# A nanobody against a carboxymuconolactone decarboxylase-like protein

## The target and its site

The target is a carboxymuconolactone decarboxylase-like domain-containing protein from Pseudomonadota; the sequence shown may be one domain of it. The binder is a nanobody, a single antibody domain that reaches its target mainly through three loops, CDR1, CDR2 and CDR3. Residues in both chains are numbered sequentially from the first one shown.

Target sequence: MSDNSYWDAGYAHMVRMMGPEFAKAMEVNAGSGGFAADVGKMAVEFAFGAVWSRPGLELKHRSAVVIGALIASRQPDELRNHLRFGLNNGLSVEEIQEIIIQTLPYVGFPAVSSALGVAIEVLRERGLDGGMRSAEESGLL

Starting binder sequence: QVQLVESGGGLVQVGGSLRLSCVVSGSVDRMPVIGWYRQAPGKRREMVADIIITGTTNYAGSVKGRFTISRDNAKKTSYLQMNNVKPEDTGVYYCRLLDEGDYWGQGTQVTVSS

Modelled complex:
């Protein structure tokens, strides 16, 4: 299979991080011809296909960089998504805590407080007790 | 219909090597993500390794450096090369395909003996 398709790599990363059903929905939207559909296509091809596919940094460390950037830019909705992706890429709860703490000297307490709120919500939806059963029962990670 | 068939399991001595294969058949478009999971008795099924269509791999920390995942897209096949096996590698190994659906094979037993 040729590696000339940034779409193929980006789509596969989305399948891995978000699941095949969600990735298919994004494929349909990106190909829809609707309002700014090309932005979605570029997100798949460029962000995930070109950048996330680079070999020089493990996926979980890439997630840590993105989480830090989203904390600094005060993007709570996208931070929520990338905390989910970070867990799927192998970040532990302790590592997520340390990532947030590491940003404190550079972004300040208000940004960290907001990030903690988002992180607690994501960790709860994974159900520290129920999430392990739910993931095992469904075959999802 | 999508069907995943694992092979290559069996008995292997500690420190030894084993190669698992997973052949995918049926109406399969591209195989964006294919991987291997394992389940030891009394434990949850855990990810071992996966590989996307363009070759990027991901490994569980417990197998990194010892196991290698690969794929042959023309043959719709994934391989798991298991080197320097340890007793904790014992379990049923399942092939998983994430395509338009989430598909699993029947599993193949790997038993590591001293």
């Amino acid at each position: 299979m040729s590696d000339n398709s940034y779409w193929d790599a980006g789509y596969a990363h989305m399948v891995r991080m978000m699941g095949p059903e969600f990735a298919k929905a994004m494929e349909v939207n990106a190909g829809s011809g609707g309002f700014a559909a090309d932005v979605g296509k570029m997100a798949v091809e460029f962000a995930f296909g070109a950048v996330w596919s680079r070999p020089g940094l493990e996926l979980k460390h890439r997630s840590a960089v993105v989480i830090g950037a989203l904390i600094a830019s005060r993007q709570p909705d996208e931070l929520r998504n990338h905390l989910r992706f970070g867990l799927n890429n192998g970040l532990s709860v302790e590592e997520i805590q340390e990532i947030i703490i590491q940003t404190l000297p550079y972004v300040g307490f208000p940004a960290v407080s907001s990030a903690l709120g988002v992180a607690i919500e994501v960790l709860r939806e994974r159900g520290l007790d129920g999430g392990m059963r739910s993931a095992e029962e469904s075959g999802l990670l | 219909q999508v069907q995943l068939v694992e092979s290559g399991g069996g008995l292997v001595q500690v420190g030894g090597s084993l190669r698992l294969s997973c052949v995918v058949s049926g109406s399969v478009d591209r195989m964006p993500v294919i991987g291997w999971y394992r389940q030891a008795p009394g434990k949850r099924r855990e990810m071992v390794a996966d590989i996307i269509i363009t070759g990027t791999t991901n490994y569980a920390g417990s197998v990194k450096g010892r196991f290698t995942i690969s794929r042959d897209n023309a043959k719709k096949t994934s391989y798991l090369q298991m080197n320097n096996v340890k007793p904790e590698d014992t379990g049923v190994y399942y092939c998983r395909l994430l395509d338009e659906g989430d598909y699993w094979g029947q599993g193949t037993q790997v038993t590591v003996s001293s």

All structures and binding outcomes here are computed, and none should be taken as a laboratory measurement.

The site is mostly helical. A stretch from Asp8 to Arg16 offers small and greasy side chains (Ala9, Ala12, Val15), the aromatic Tyr11, the polar His13, and a charge at each end. Pro20, Glu58 and Leu59 lie at its edges.

In the starting model, binder CDR1 places Arg30 in a salt bridge with target Asp8, while Pro32 and Val33 rest on the helix. In CDR2, Asp50 pairs with target Arg16, and Ile52, Ile53, Thr54, Thr56 and Asn58 line up beside it. CDR3 adds Leu98, against Val15 and Pro20, and Glu100, paired with Lys24. Framework Lys64 pairs with Glu58.

Each trial changes the parent sequence, meaning the best design so far.

## Trial 1: D50E

Binder Asp50, in CDR2, both packs against target Arg16 and forms a salt bridge with it. Is it true, as my colleague thinks, that the D50E variant binds the target more poorly than the parent sequence?

Prediction: Yes, your colleague is right, and the expected loss is large. The model finds no dependable placement for the variant, so Glu50 has no contacts to report. The charge is unchanged, so the likely problem is the longer side chain. The parent sequence stays.

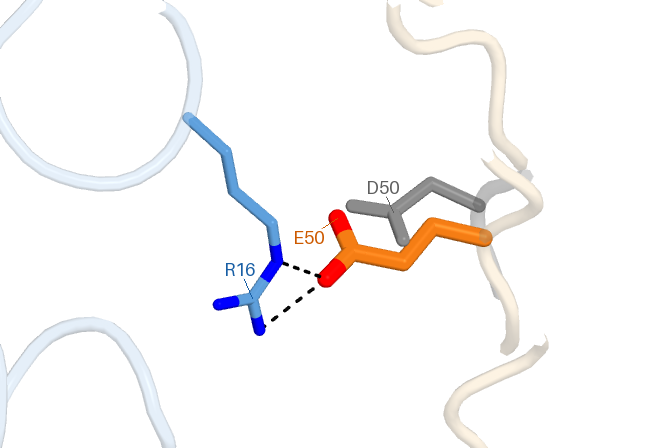
D50E beside target Arg16, with the old side chain in gray, the new one in orange and the target in blue. The close-ups each come from a single predicted structure, whose polar contacts are dashed; a bond that most other predictions lack is treated as absent in the text.

## Trial 2: I52V

Binder Ile52, in CDR2, packs against target Ala12 and His13. Answer with up, down, or flat: how does the I52V swap affect binding?

Prediction: Flat. Val52 keeps Ala12 but loses His13 in the model. Valine is slightly smaller yet still greasy, which probably explains why so little changes. The parent sequence stays.

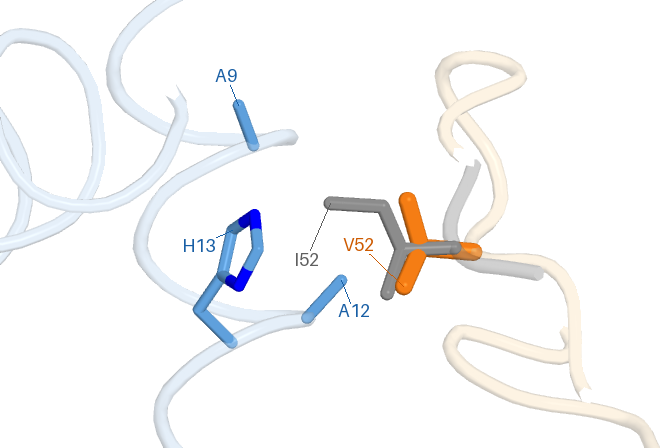
I52V, with target Ala9, Ala12 and His13.

## Trial 3: D50N + I52T + I53F + D102H

Three swaps fall in CDR2, where Asp50 pairs with Arg16, Ile52 touches Ala12 and His13, and Ile53 touches Asp8. The fourth is in CDR3, where Asp102 has no lasting target contact. Does this combination make a weaker binder?

Prediction: Yes, a much weaker one. No trustworthy pose emerges. Asn50 lacks the negative charge that faced Arg16, a plausible contributor, but the four swaps cannot be separated. The parent sequence stays.

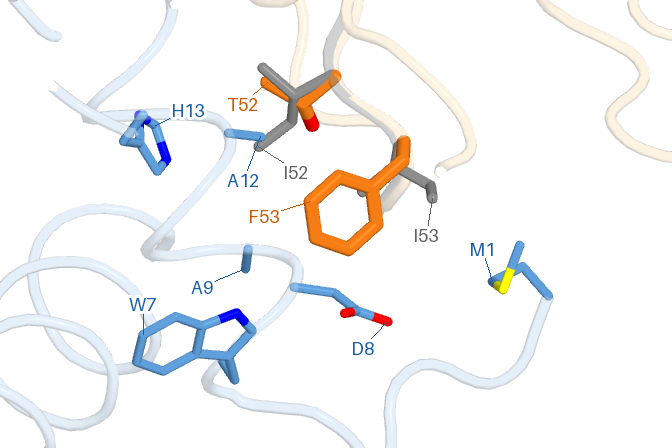
I52T and I53F laid onto the earlier design's pose, with target Met1, Trp7, Asp8, Ala9, Ala12 and His13.

## Trial 4: P32A

Binder Pro32, in CDR1, packs against target Tyr11 and Ala12. Is the P32A variant likely to gain or lose affinity?

Prediction: Likely neither; affinity should hold. Ala32 rests on Ala12 and Val15 instead, while nearby Arg30 moves its salt bridge from Asp8 to Glu27 and touches Tyr11. A small nonpolar side chain seems to suit this greasy patch well enough. The parent sequence stays.

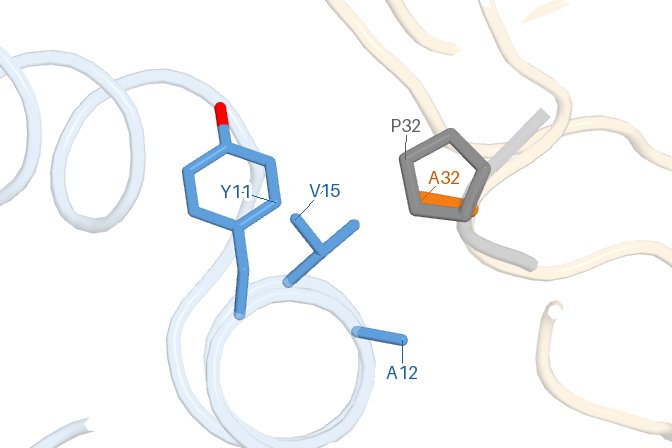
P32A, with target Tyr11, Ala12 and Val15.

## Trial 5: V33M + D50W + I53H

Val33, in CDR1, touches target Ala12, Val15 and Arg16. In CDR2, Asp50 pairs with Arg16 and Ile53 touches Asp8. Give me a call on the three swaps together: keep, cut, or indifferent?

Prediction: Cut; binding is expected to worsen greatly. The modelled interface cannot be placed with any certainty. Trp50 is bulky and uncharged, so it cannot replace the salt bridge to Arg16, though the shares of the other two swaps are unknown. The parent sequence stays.

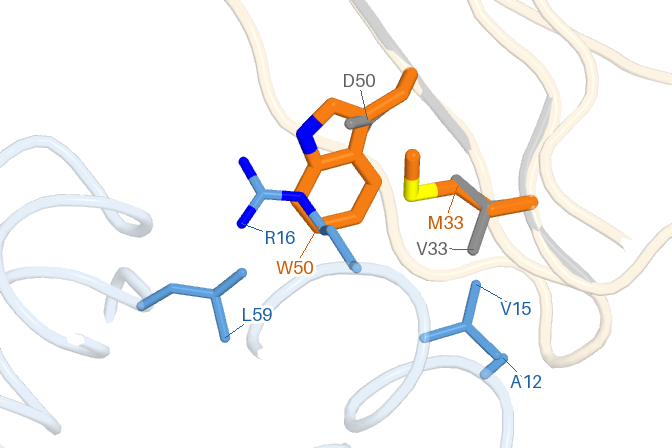
V33M and D50W laid onto the earlier design's pose, with target Ala12, Val15, Arg16 and Leu59.

## Trial 6: D102K

Binder Asp102, near the end of CDR3, has no lasting target contact. My colleague thinks the D102K variant binds more poorly than the parent sequence. Is that so?

Prediction: No, binding looks comparable. Lys102 only grazes target Pro20. Elsewhere Leu98 lets go of Pro20 and Thr56 picks up Leu59. Reversing a charge matters little here, probably because the original side chain was doing little. The parent sequence stays.

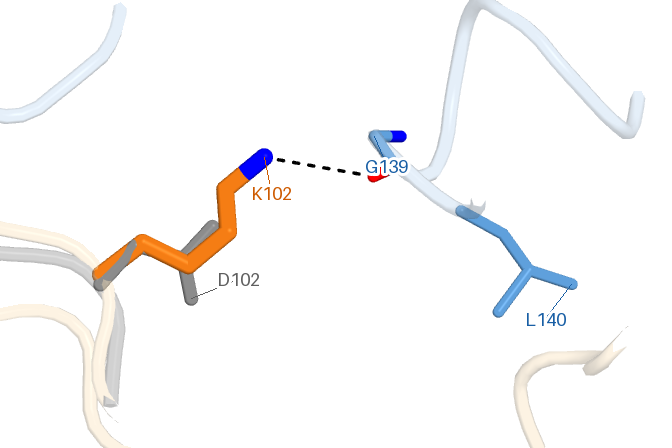
D102K, with target Gly139 and Leu140.

## Trial 7: L98M + D99W + D102N

All three swaps are in CDR3. Leu98 packs against target Val15 and Pro20, Asp99 lightly touches Pro20, and Asp102 has no lasting contact. Up, down, or flat?

Prediction: Up, a plain gain. Met98 now packs against Val15 and Arg16, Trp99 skims Tyr11, Val15 and Pro20, and Asn102 settles on Pro20. More nonpolar surface near Val15 and Pro20 may help, but the trial does not show which swap matters. This variant becomes the parent sequence.

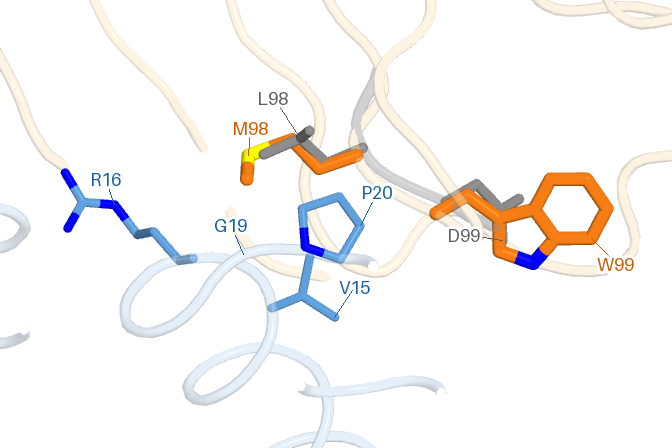
L98M and D99W, with target Val15, Arg16, Gly19 and Pro20.

## Trial 8: G101S

Binder Gly101, in CDR3, lightly touches target Pro20 and Glu21. I was wondering whether G101S makes this a weaker binder.

Prediction: Not weaker, just equivalent. Ser101 still brushes Pro20 but not Glu21. Arg30 loses its salt bridge with Asp8, while Thr54 gains a contact with that same residue. Serine is small, so the edge of the site probably accommodates it. The parent sequence stays.

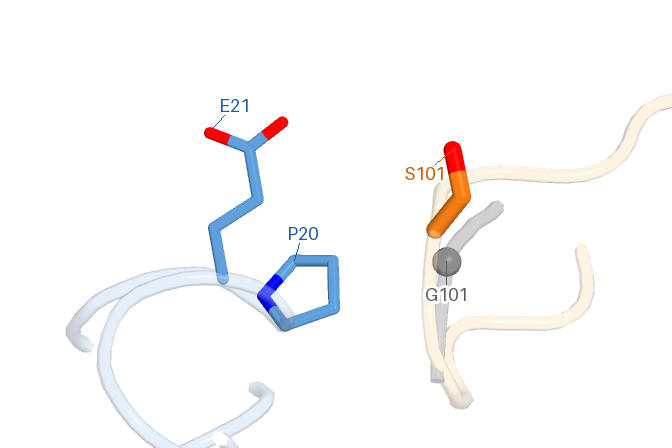
G101S, with target Pro20 and Glu21.

## Trial 9: P32W + V33M + N102L

In the current parent sequence, Pro32 touches target Tyr11, Ala12 and Val15, Val33 touches Val15 and Arg16, and Asn102 touches Pro20. Is this variant likely to gain or lose affinity?

Prediction: Likely neither. Trp32 keeps all three contacts and adds Asp8, Met33 keeps only Arg16, and Leu102 stays on Pro20. Ile52 also reaches Arg16, and Thr56 reaches His13. The extra contacts bring no expected gain, and the model does not show why. The parent sequence stays.

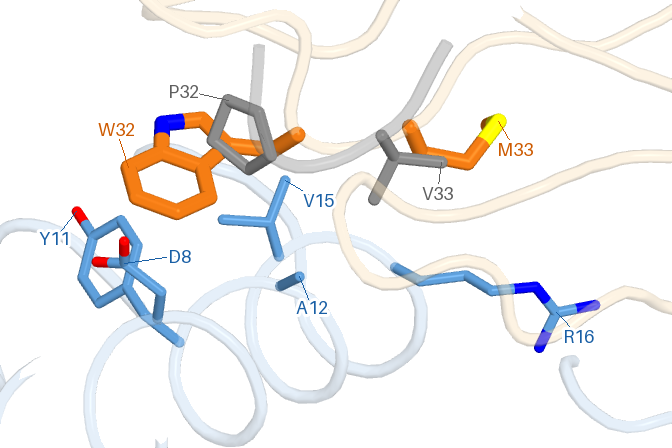
P32W and V33M, with target Asp8, Tyr11, Ala12, Val15 and Arg16.

## Trial 10: D50R + T54Q + N58W + W99M

Three swaps are in CDR2: Asp50 pairs with target Arg16, Thr54 touches Ala9, and Asn58 touches Arg16. In CDR3, Trp99 skims Tyr11, Val15 and Pro20. Keep, cut, or indifferent?

Prediction: Cut; a large loss is expected. No reliable pose survives. Arg50 would set one positive charge against another at Arg16, a likely source of trouble, though three other swaps are also present. The parent sequence stays.

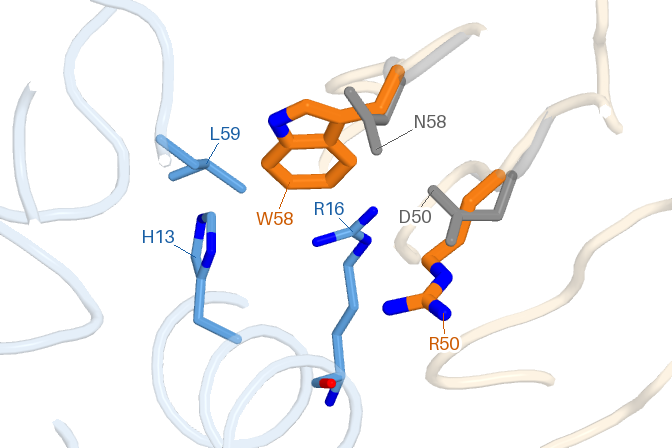
D50R and N58W laid onto the earlier design's pose, with target His13, Arg16 and Leu59.

## Trial 11: D50L + I52V + E100R + G101Y

Asp50 pairs with target Arg16 and Ile52 touches Ala12 and His13. In CDR3, Glu100 pairs with Lys24 and Gly101 grazes Pro20 and Glu21. Would you agree with my colleague that this variant binds more poorly?

Prediction: Yes, your colleague is right, and by a wide margin. The model offers no firm placement. Leu50 and Arg100 both remove a negative charge that faced a positive target residue, which may explain the loss. I52V was harmless alone in the starting design. The parent sequence stays.

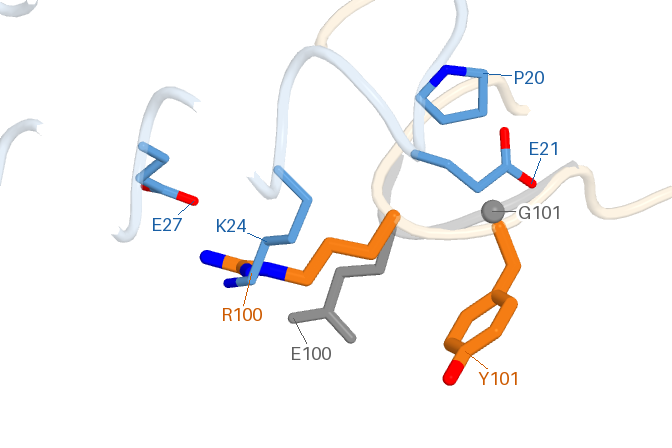
E100R and G101Y laid onto the earlier design's pose, with target Pro20, Glu21, Lys24 and Glu27.

## Trial 12: D50N + I52L + I53F

All three swaps are in CDR2, where Asp50 pairs with target Arg16, Ile52 touches Ala12 and His13, and Ile53 touches Asp8. Up, down, or flat?

Prediction: Down, and far down. The new side chains have no dependable contacts. Leu52 and Phe53 are still greasy, so the missing charge at position 50 is a reasonable suspect, but not an isolated one. The parent sequence stays.

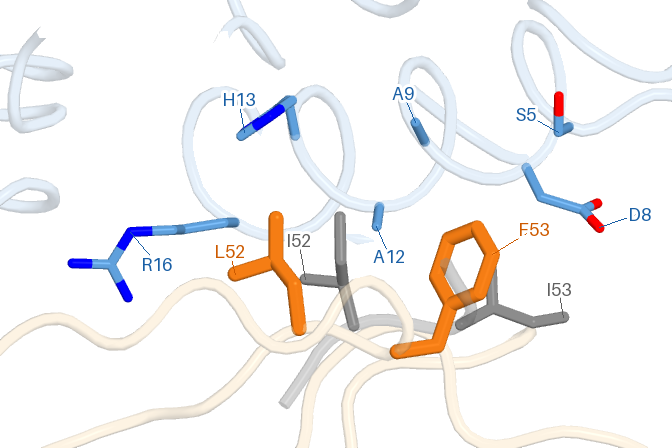
I52L and I53F, with target Ser5, Asp8, Ala9, Ala12, His13 and Arg16.

## Trial 13: P32M + V33E + I52S

Pro32 touches target Tyr11, Ala12 and Val15, Val33 touches Val15 and Arg16, and Ile52 touches Ala12 and His13. Asp50 is left alone. Does the change make a weaker binder?

Prediction: Yes, a far weaker binder. Again the model settles on no clear pose. Glu33 and Ser52 put polar groups where nonpolar ones met the helix, a possible cause, though the swaps are not tested apart. The parent sequence stays.

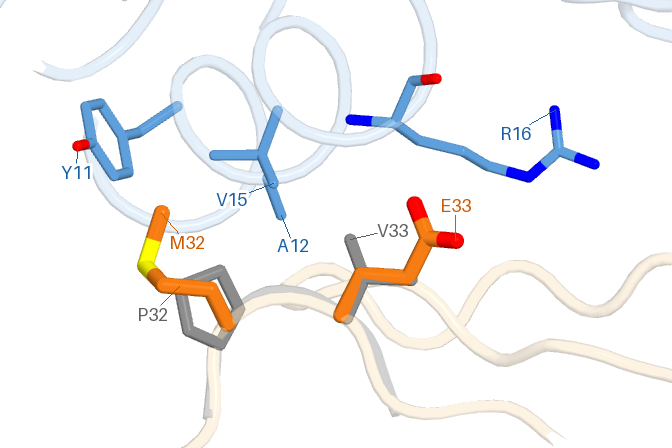
V33E and P32M laid onto the earlier design's pose, with target Tyr11, Ala12, Val15 and Arg16.

## Trial 14: T54D

Binder Thr54, in CDR2, packs against target Ala9. Assess whether T54D is likely to gain or lose affinity.

Prediction: Likely to gain affinity, plainly so. Asp54 keeps Ala9 and adds a hydrogen bond to His13. Ile52 also reaches Arg16 and Ile53 reaches Ala12, while Asn102 loses Pro20. The new polar contact with His13 is the likeliest reason. This variant becomes the parent sequence.

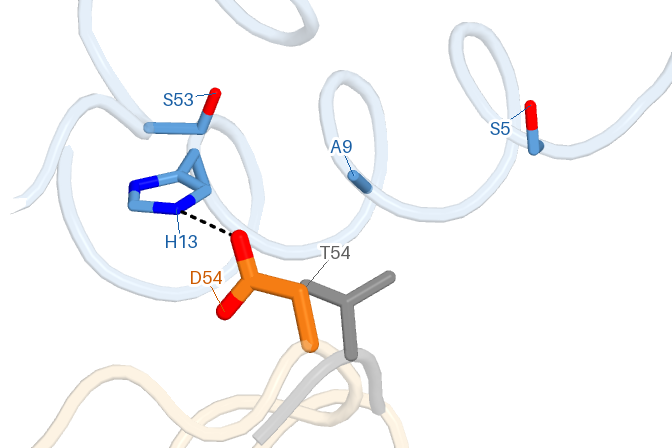
T54D, with target Ser5, Ala9, His13 and Ser53.

## Trial 15: P32L

Binder Pro32 now packs against target Ala12 and Val15. Give me a call on P32L: keep, cut, or indifferent?

Prediction: Indifferent; binding is expected to stay flat. Leu32 touches Tyr11 and Ala12, Asn102 regains Pro20, and Ile53 loses Ala12. One nonpolar side chain replaces another, which probably accounts for the even result. The parent sequence stays.

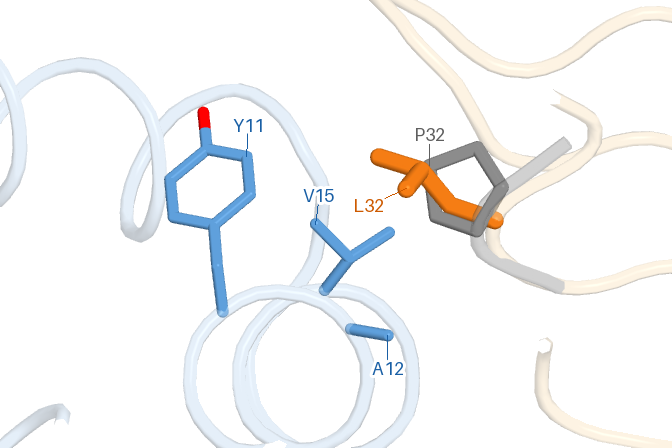
P32L, with target Tyr11, Ala12 and Val15.

## Trial 16: D50Y + D54Y + N58Q

All three swaps are in CDR2. Asp50 pairs with target Arg16, Asp54 touches Ala9 and hydrogen-bonds to His13, and Asn58 touches Arg16. My colleague expects poorer binding. Do you?

Prediction: Yes, much poorer. No pose can be trusted. Two negative charges disappear, one of them facing Arg16, and this probably contributes, although the swaps arrive together. The parent sequence stays.

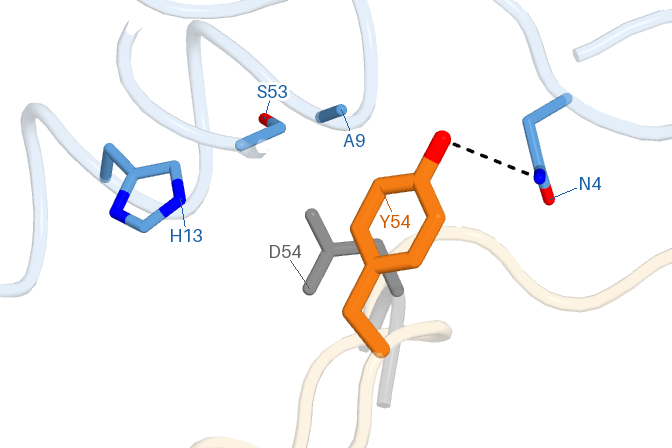
D54Y, with target Asn4, Ala9, His13 and Ser53.

## Trial 17: D50W + I52Q + W99M

Asp50 pairs with target Arg16, Ile52 touches Ala12, His13 and Arg16, and Trp99 grazes Pro20. Up, down, or flat?

Prediction: Down, by a large amount. The variant has no settled interface in the model. Trp50 cannot offer Arg16 a negative charge, and that may matter most, but the other two swaps could also do harm. The parent sequence stays.

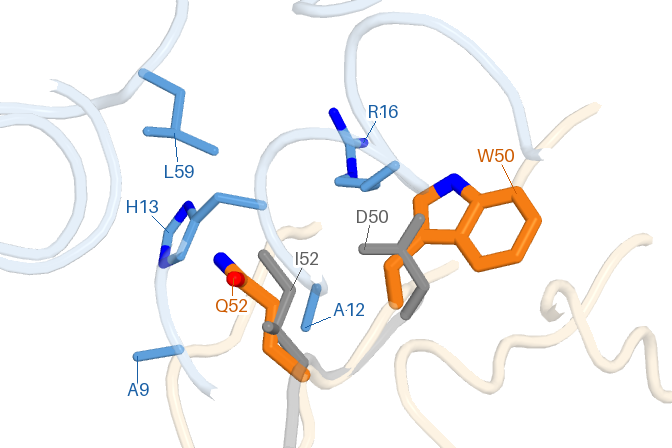
I52Q and D50W laid onto the earlier design's pose, with target Ala9, Ala12, His13, Arg16 and Leu59.

## Trial 18: P32L + N58S + G101S + N102T

Pro32 touches target Ala12 and Val15, Asn58 packs against Arg16, and Gly101 and Asn102 both graze Pro20. Does this set of swaps make a weaker binder?

Prediction: Not weaker; stronger, in fact, by a plain margin. Leu32 touches Tyr11, Ser58 brushes Arg16 and Leu59, Ser101 brushes Pro20 and Glu21, and Thr102 still grazes Pro20. Ile53 loses Ala12. These contacts are no richer than before, so they do not explain the gain. This variant becomes the parent sequence.

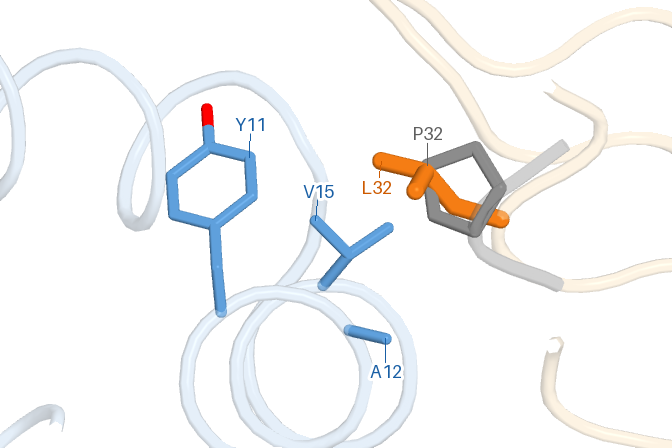
P32L, with target Tyr11, Ala12 and Val15.

## The best design

The last variant is the best overall, and is predicted to bind far better than the start. It carries P32L + T54D + N58S + L98M + D99W + G101S + D102T.

Final binder sequence: QVQLVESGGGLVQVGGSLRLSCVVSGSVDRMLVIGWYRQAPGKRREMVADIIIDGTTSYAGSVKGRFTISRDNAKKTSYLQMNNVKPEDTGVYYCRLMWESTYWGQGTQVTVSS

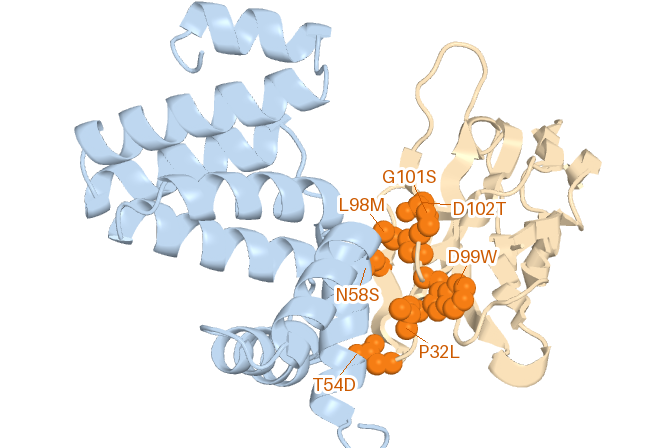
The whole final complex, with the target in pale blue, the binder in pale orange and the side chains that differ from the start as orange spheres.

## What this target wants from a binder

Which position matters most? The predictions favor keeping Asp50 opposite target Arg16. Every variant that replaces it falls far behind, including the lone change to Glu, so both charge and size appear to count. The other replacements there came with companions and are weaker evidence.

What suits the middle of the helix? A greasy side chain at position 52, near Ala12 and His13, is favored. Val is tolerated alone, while Thr, Ser and Gln appear only in failing groups, as does Leu, so their own effects are uncertain. Position 32 accepts Ala or Leu alone, and Trp in company. Position 33 tolerates Met in one group; Glu there is a risk, though unproven by itself.

Where does a new polar contact help? At position 54, Asp is favored beside His13, the clearest single gain. Arg30 and Lys64 pair with Asp8 and Glu58 in the final model, and neither was swapped.

What about CDR3? Met98 against Val15 and Arg16, with Trp99 nearby, belongs to a favorable group whose credit cannot be divided. Positions 101 and 102 look forgiving: Ser101 and Lys102 are each neutral alone. Small Ser58 appears in a winning group, but its share is unknown.

What should be avoided? Chiefly, losing the negative charge that faces Arg16, and, more tentatively, putting polar groups where the binder meets the greasy helix.